The target is a spore coat U domain-containing protein from Geminicoccus.

Target sequence: MNWPWPIMLGVAVLLAGGGPARAGCGVQIAALSFGVIDTARTNQATGKVTIRCDEPQTVQVGLSAGGGGVERRLAGPGRDVIPYFVFAAPGGMLPWGDGAVIGPPVAATLDGSAAVDLPAYGVIPPVPGTQPGTYADSLLVTIIF

Starting minibinder, 75 residues: MIEIDLTRIETDEELREAVERAAIDLVRITGAEADDEDGRGVLEAERADGESVRFTVPLEKMLRFLKYLQRAMAR

The two are predicted to dock like this:
């Protein structure tokens, strides 16, 4: 194998906003991109879910498990995968999920005018022996009113 | 409350086995926090019968712990 690390192609998680047409709420997404990772180390990235509603309310914001099912995995060439985590706070202890095995949703309190930013903290643990390539996953963002 | 102290586990296989035993009937992760000064993480989960379980884990093992926990809970 002659591919040098860490020149692996970028790793990205697509966040798709599926917010229902509940009056006056919008979602904007900044994708969680790890760029080129060093497979010998823990790699980190930050994404963001931005929510704005026209009326004051508290909502729960869930992130789906992604294409890997019960574990978050970035899919690469062939059947290659990289595990990853998405945490709700810096320092990375509480997984951001949909309320089941992955982790709980995150509450957002809207004042009816200002946007609320919910940062997503992505982590890829060391993955020695990973084949070079593009690795990606897609997570659905759900707003529960 | 059930408390499970994983700070003295030495190998990854011991960690995996301990998590698999403790994850029986766990249905959701409910909370977590870090104690940066002591180098420990605390994670709370809930059993199907409503009882809470609290894990204390060395911070350097937290990601591997989460991997094993989520995998075991999904079985």
């Amino acid at each position: 194998m002659n591919w040098p690390w860490p020149i692996m192609l970028g790793v990205a998680v697509l966040l798709a906003g599926g917010g229902p047409a509940r009056a006056g709420c919008g979602v904007q997404i900044a994708a969680l991109s790890f760029g080129v990772i060093d497979t010998a180390r823990t790699n980190q990235a930050t994404g963001k879910v931005t929510i704005r509603c026209d009326e004051p309310q508290t909502v729960q914001v869930g992130l789906s498990a992604g294409g890997g099912g019960v574990e978050r995995r970035l899919a690469g060439p062939g059947r290659d995968v990289i595990p990853y985590f998405v945490f709700a706070a810096p320092g990375g202890m509480l997984p951001w999920g949909d309320g089941a095995v992955i982790g709980p949703p995150v509450a957002a309190t809207l004042d009816g005018s200002a946007a609320v930013d919910l940062p997503a903290y992505g982590v890829i643990p060391p993955v020695p022996g990973t084949q070079p390539g593009t690795y990606a996953d897609s997570l659905l963002v759900t707003i529960i009113f | 409350m059930i408390e499970i102290d994983l700070t003295r586990i030495e190998t990854d296989e011991e960690l995996r086995e301990a998590v698999e035993r403790a994850a029986i009937d766990l249905v959701r992760i409910t909370g977590a926090e870090a104690d940066d000064e002591d180098g420990r993480g605390v994670l709370e989960a809930e059993r199907a019968d409503g009882e809470s379980v609290r894990f204390t884990v060395p911070l350097e093992k937290m990601l591997r712990f989460l991997k094993y926990l989520q995998r075991a809970m999904a079985r």

The site on the target combined strand residues Phe85, Phe87 and Val123 with loops carrying Val70, Glu71, Met93, Leu94, Pro95, Val101, Ile102 and Pro125. The binder faced this mostly nonpolar surface with helix 2, strand 2 and nearby loops. All structures and binding outcomes here were computed, not measured. Each step applied script-chosen swaps to the reference, the best design up to that point.

## Step 1: L66M/R71L

In helix 2, binder Leu66 rested against target Phe85, Phe87 and Pro95, while binder Arg71 formed a salt bridge with target Glu71. With L66M/R71L, predicted binding weakened sharply, and the start remained the reference. The variant could not be placed reliably. A more flexible side chain at 66, the lost charge pair, or both may have been responsible.

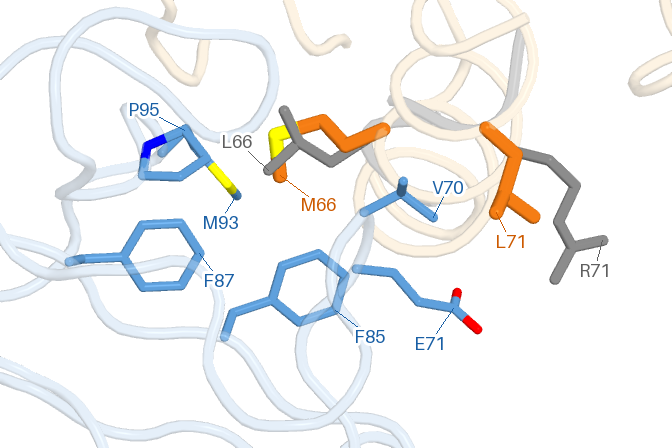
L66M/R71L near target Glu71, Phe85, Phe87 and Pro95, with old side chains gray, new ones orange and target residues blue. Only one of the repeated predictions is pictured each time, with dashes for its possible hydrogen bonds; the discussion ignores those that don't recur across predictions.

## Step 2: R40P/L63F/M73I

Binder Arg40, in a loop, had no lasting target contact. In helix 2, Leu63 touched target Phe85, Phe87, Val123 and Pro125, and binder Met73 touched target Val101. In the R40P/L63F/M73I variant, modelled binding was stronger, making it the new reference.

Binder Phe63 met target Phe85, Phe87 and Val123. Binder Ile73 still reached target Val101, now joined by binder Ala74, while binder Leu59 left target Met93. Aromatic packing at 63 plausibly helped, though no swap was tested alone.

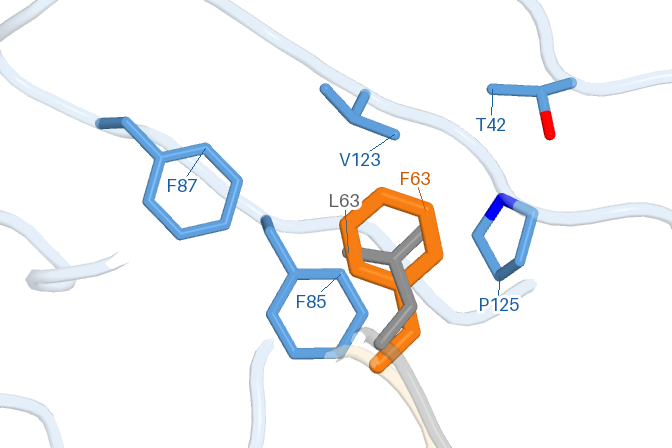
L63F beside target Phe85, Phe87, Val123 and Pro125.

## Step 3: T30Y/L66F

Binder Thr30, in strand 2, grazed target Pro104, and binder Leu66 lay on target Phe85, Phe87 and Pro95. Predicted binding after T30Y/L66F was greatly reduced, and the pair was dropped. No dependable bound arrangement emerged. Both swaps added bulk, so crowding was a possible cause, particularly at the already packed position 66.

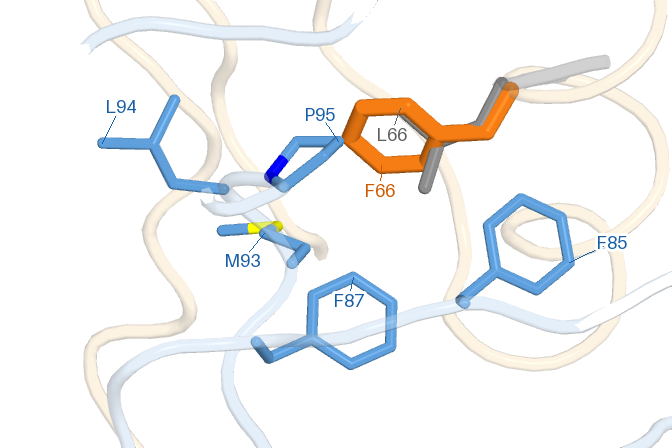
L66F, overlaid on the earlier design's pose, with target Phe85, Phe87 and Pro95.

## Step 4: R28L/A32P

In strand 2, binder Arg28 brushed target Gly99 and Ala100, and binder Ala32 sat against target Met93 and Leu94. Introduced into the reference, R28L/A32P produced a large predicted loss in binding and was discarded. The binder's placement became uncertain. Proline lacks a backbone NH and may have distorted the strand, although its effect was not isolated.

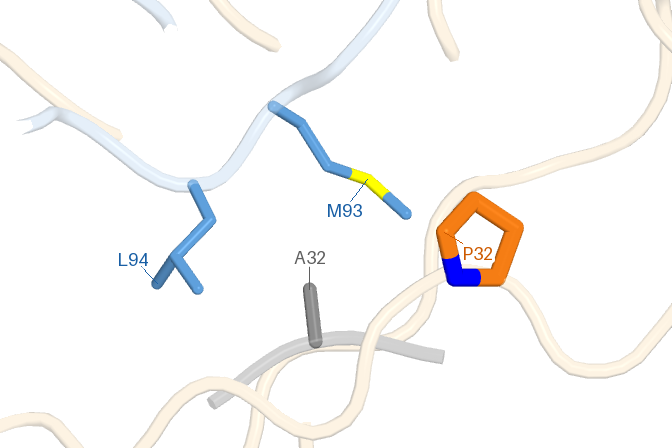
A32P, overlaid on the earlier design's pose, with target Met93 and Leu94.

## Step 5: I29V/Q70V

Binder Ile29 lightly touched target Leu94 and the loop from Val101 to Pro104. Binder Gln70, in helix 2, leaned on target Ile102 and hydrogen-bonded to its backbone. Carrying I29V/Q70V, the design was predicted to bind more weakly and was not kept.

Binder Val29 made a backbone hydrogen bond with target Val101 and touched Ile102, and binder Arg28 also engaged that loop. The binder's new Val70 instead met target Val70 and Glu71, and binder Ala74 lost target Val101. The strand's gains apparently did not make up for the helix's lost hold on the loop.

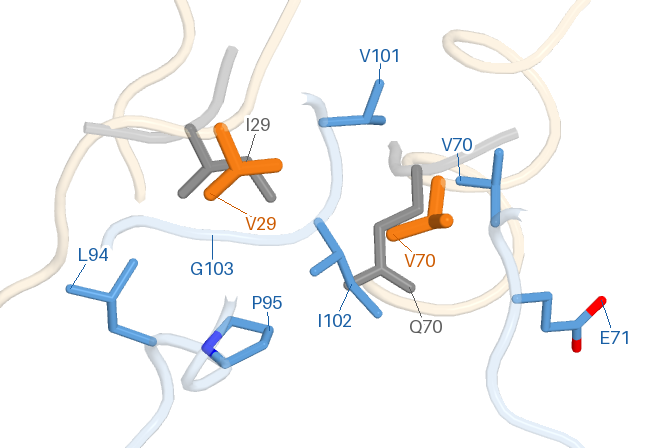
I29V/Q70V with target Val70, Glu71, Val101 and Ile102.

## Step 6: R28A/G31V/K67S

All three binder residues made only glancing contact: Arg28 with target Gly99 and Ala100, Gly31 with target Leu94, and Lys67 with target Glu71. With R28A/G31V/K67S, computed binding fell steeply, so the reference stood. Binder Ser67 hydrogen-bonded to target Glu71, binder Val31 remained marginal, and Ala28 had no stable contact. These small changes did not explain the loss.

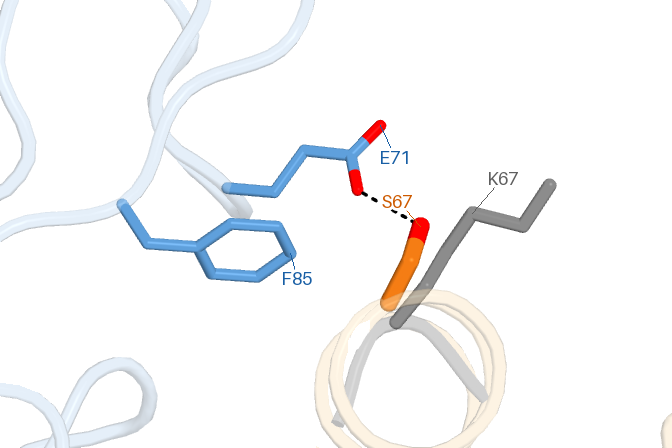
K67S beside target Glu71 and Phe85.

## Step 7: R28T/E33D/A74F

Binder Arg28 skimmed target Gly99 and Ala100, and binder Glu33 skimmed target Met93. Near the end of helix 2, Ala74 fitted against target Val70 and Val101. In the R28T/E33D/A74F variant, predicted binding was far weaker, and the swaps were set aside. The model gave no trustworthy complex. Phenylalanine may have been too large at 74, but the strand swaps could also have contributed.

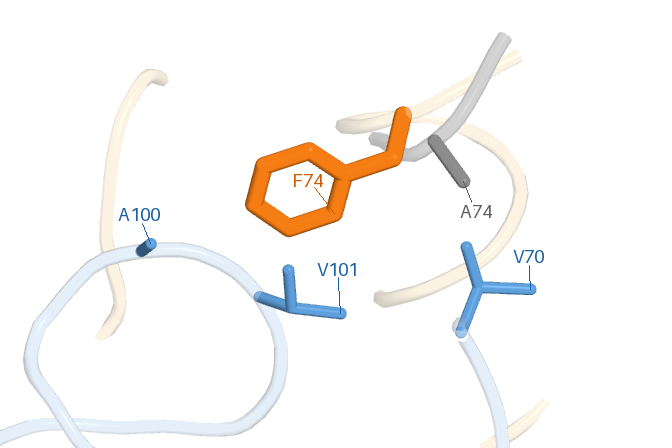
A74F with target Val70, Ala100 and Val101.

## Step 8: L66F/R71K

Binder Leu66 contacted target Phe85, Phe87 and Pro95. Binder Arg71 paired with target Glu71, close to the like charge of target Arg73. Expected binding after L66F/R71K was much reduced, leaving the reference unchanged. No convincing placement was found. Lysine preserved the charge, and L66F had also featured in step 3, so suspicion fell on the fit at 66, though lysine's shorter reach could have mattered.

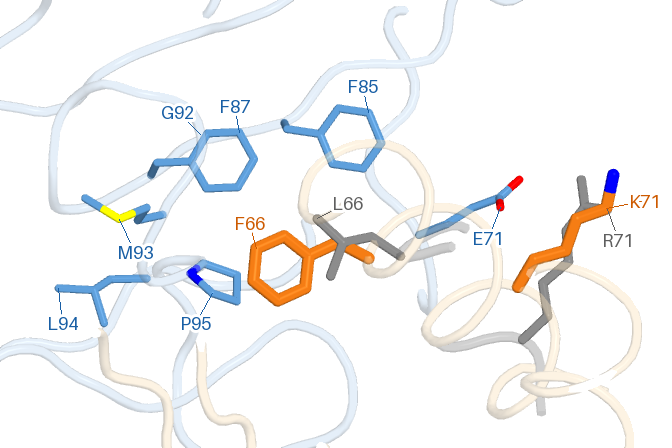
L66F/R71K with target Glu71, Phe85, Phe87 and Pro95.

## Step 9: V42T/L43W

In strand 3, binder Val42 and Leu43 only just reached target Met93, with Leu43 also grazing target Pro95. Introduced into the reference, V42T/L43W produced a predicted gain in binding and was carried forward.

Binder Trp43 lay against target Met93 and hydrogen-bonded to its backbone, and binder Leu59 regained that methionine. Binder Thr42 stayed peripheral. Tryptophan offers both a broad nonpolar face and an NH donor, a plausible match for this loop, although the two swaps were never separated.

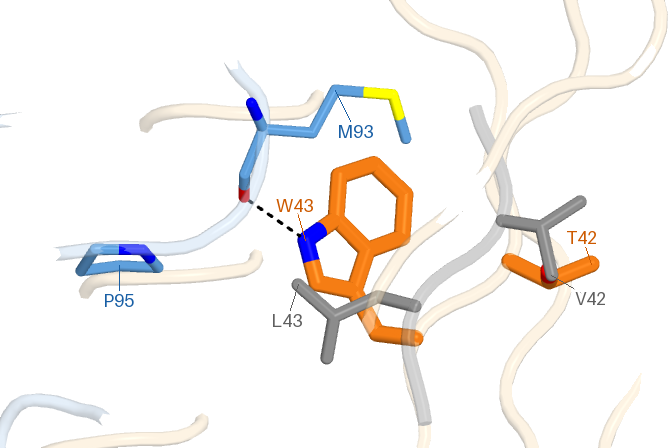
V42T/L43W beside target Met93 and Pro95.

## Step 10: T30I/E33F/R71T

Binder Thr30 brushed target Leu94 and Pro104, binder Glu33 brushed target Met93, and binder Arg71 held its salt bridge to target Glu71. Carrying T30I/E33F/R71T, the design was modelled as a far weaker binder and was dropped. Binder Ile30 and Thr71 made no persistent contact, and Phe33 remained marginal. Losing the salt bridge with nothing in exchange probably contributed.

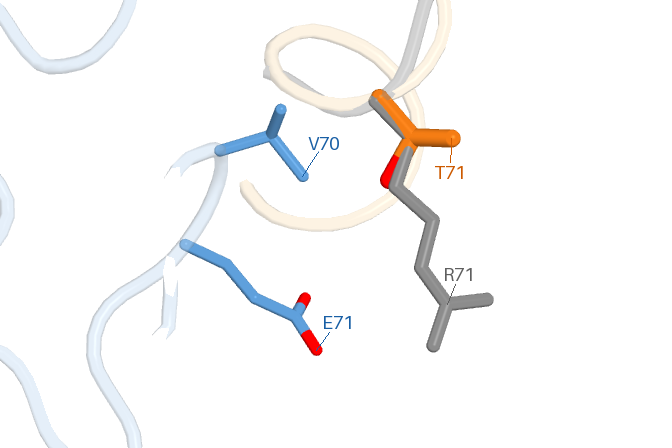
R71T near target Val70 and Glu71.

## Step 11: V27I/Q70M

Binder Val27, in strand 2, grazed target Ala100. Binder Gln70 contacted target Val101 and Ile102, hydrogen-bonding to the latter's backbone. With V27I/Q70M, predicted binding weakened, and the reference was retained.

Binder Met70 met target Val70, Phe85 and Pro95 instead, and binder Ile73 and Ala74 lost target Val101. Binder Ile27 stayed peripheral, while Arg28 gained hydrogen bonds to the target's Gly99 and Ala100 backbone. As in step 5, new strand contacts seemed a poor substitute for the glutamine's bond.

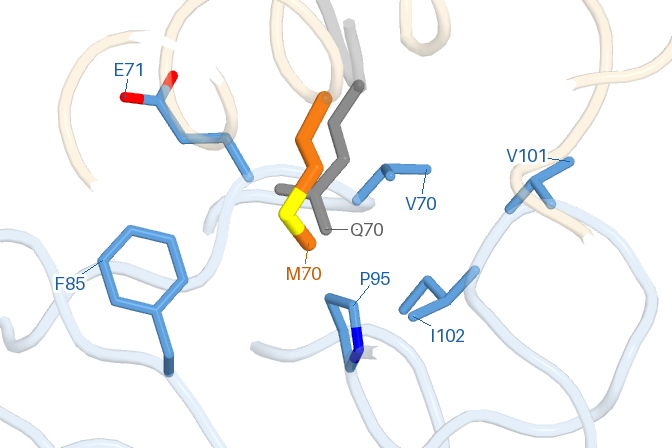
Q70M with target Val70, Phe85, Pro95, Val101 and Ile102.

## Step 12: R28W/R71L

Binder Arg28 lay at the fringe of target Gly99 and Ala100, and binder Arg71 was paired with target Glu71. In the R28W/R71L variant, computed binding was weaker, and neither swap was kept. Binder Trp28 stayed at the fringe, and binder Leu71 only skimmed target Val70 and Glu71. Binder Ile29 gained packing against target Leu94, apparently too little to offset the missing salt bridge.

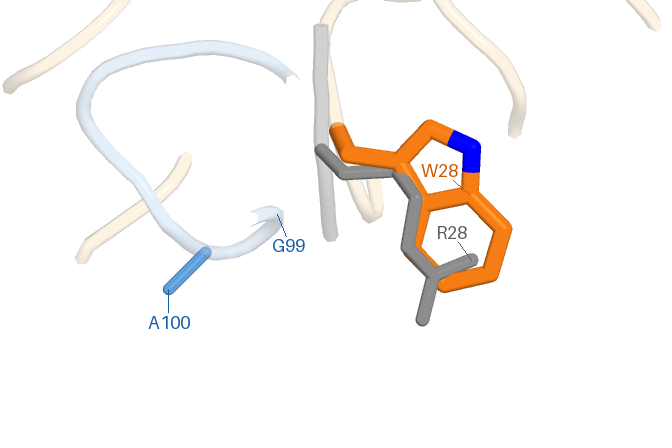
R28W beside target Gly99 and Ala100.

## Step 13: V27R/L59V/K67W

Binder Leu59 rested on target Met93 from a loop, while binder Val27 and Lys67 grazed target Ala100 and Glu71, respectively. Predicted binding after V27R/L59V/K67W was reduced, so the reference stayed. Binder Trp67 spread over target Glu71, Arg73 and Pro83, but the shorter binder Val59 lost the methionine, and Arg27 added little. That gap, or the tryptophan's bulk, may have outweighed the added contact.

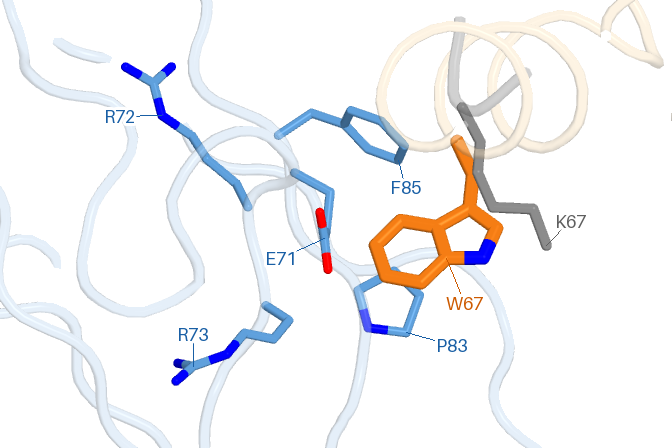
K67W with target Glu71, Arg73, Pro83 and Phe85.

## Step 14: E33K/Q70L

Binder Glu33 lightly touched target Met93, and binder Gln70 held target Val101 and Ile102, including the hydrogen bond. Introduced into the reference, E33K/Q70L produced a large loss in modelled binding and was discarded.

Binder Leu70 still touched target Ile102, but its side chain could not hydrogen-bond. Binder Ala74 lost target Val101, binder Arg71 came near the like-charged target Arg73, and binder Lys33 stayed marginal. The missing bond was again a likely factor, possibly compounded by the charge reversal at 33.

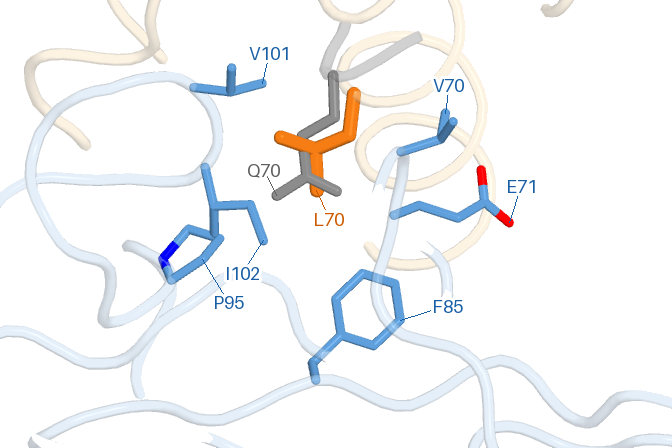
Q70L with target Val70, Val101 and Ile102.

## Step 15: K67V/Y68F

In helix 2, binder Lys67 scarcely reached target Glu71, and binder Tyr68 made no consistent contact. Carrying K67V/Y68F, the design was predicted to bind more strongly and became the reference. Binder Val67 settled against target Glu71 and Phe85, while binder Phe68 stayed off the interface. A compact nonpolar side chain plausibly extended the helix's packing face, though an indirect contribution from Phe68 could not be excluded.

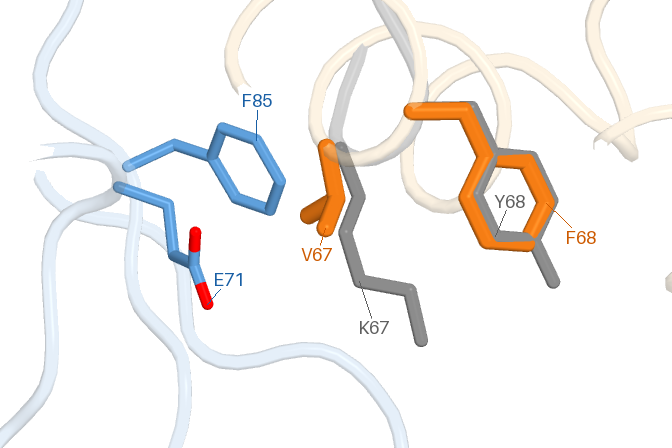
K67V/Y68F with target Glu71 and Phe85.

## Step 16: M62L/Q70M/A74F

Along helix 2, binder Met62 touched target Met93, binder Gln70 held target Val101 and Ile102, and binder Ala74 met target Val70 and Val101. With M62L/Q70M/A74F, predicted binding weakened greatly, and the variant was not adopted.

Binder Phe74 reached target Ala65, Val70, Glu71, Val101 and Ile102, but binder Met70 lacked the hydrogen bond. Binder Leu62 only grazed target Met93, binder Leu59 lost it, and binder Leu66 lost target Pro95. The large ring may have shifted the helix, trading established contacts for new ones, but the swaps' effects could not be separated.

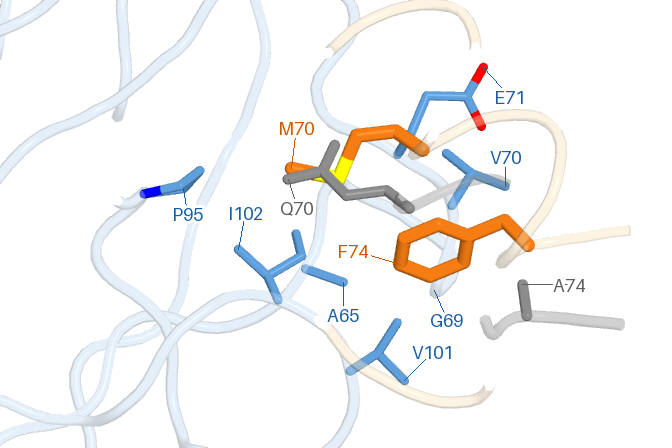
Q70M/A74F with target Ala65, Val70, Glu71, Val101 and Ile102.

## Final design

The best design came from step 15 and carried R40P/V42T/L43W/L63F/K67V/Y68F/M73I. Its predicted binding was far better than the start's, with a confidently modelled interface.

Final sequence: MIEIDLTRIETDEELREAVERAAIDLVRITGAEADDEDGPGTWEAERADGESVRFTVPLEKMFRFLVFLQRAIAR

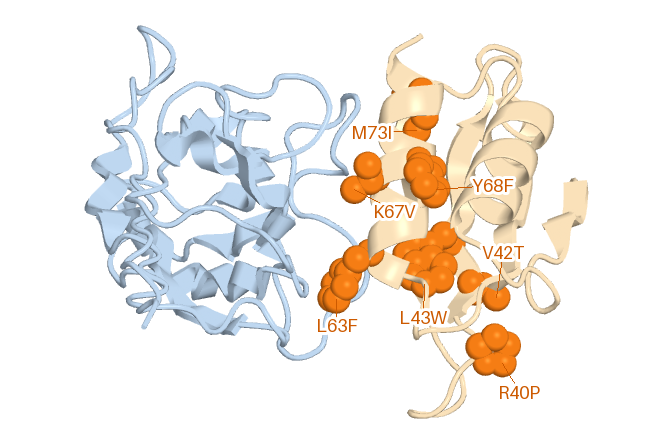
The whole final complex, with the target pale blue, the binder pale orange and side chains that differ from the start as orange spheres.

## What the target wanted

The predictions favored a nonpolar helix face over target Phe85 and Phe87, built from the binder's aromatic Phe63, aliphatic Leu66 and compact Val67. Further along, binder Ile73 and the small Ala74 covered target Val101. Target Met93 was best surrounded by binder Ala32, Ala34, Leu59, Met62 and Trp43, the last also bonding to its backbone. Two polar links completed the favored interface: binder Gln70 to the backbone of target Ile102, and binder Arg71 to target Glu71.

Every variant that replaced binder Leu66, Gln70 or Arg71 was predicted to bind worse, as were those with proline at 32 or phenylalanine at 74. Because swaps always came in groups, these cautions are inferences. Overall, the predictions favored adding packing around the existing polar links and avoiding swaps that gained contacts at their expense.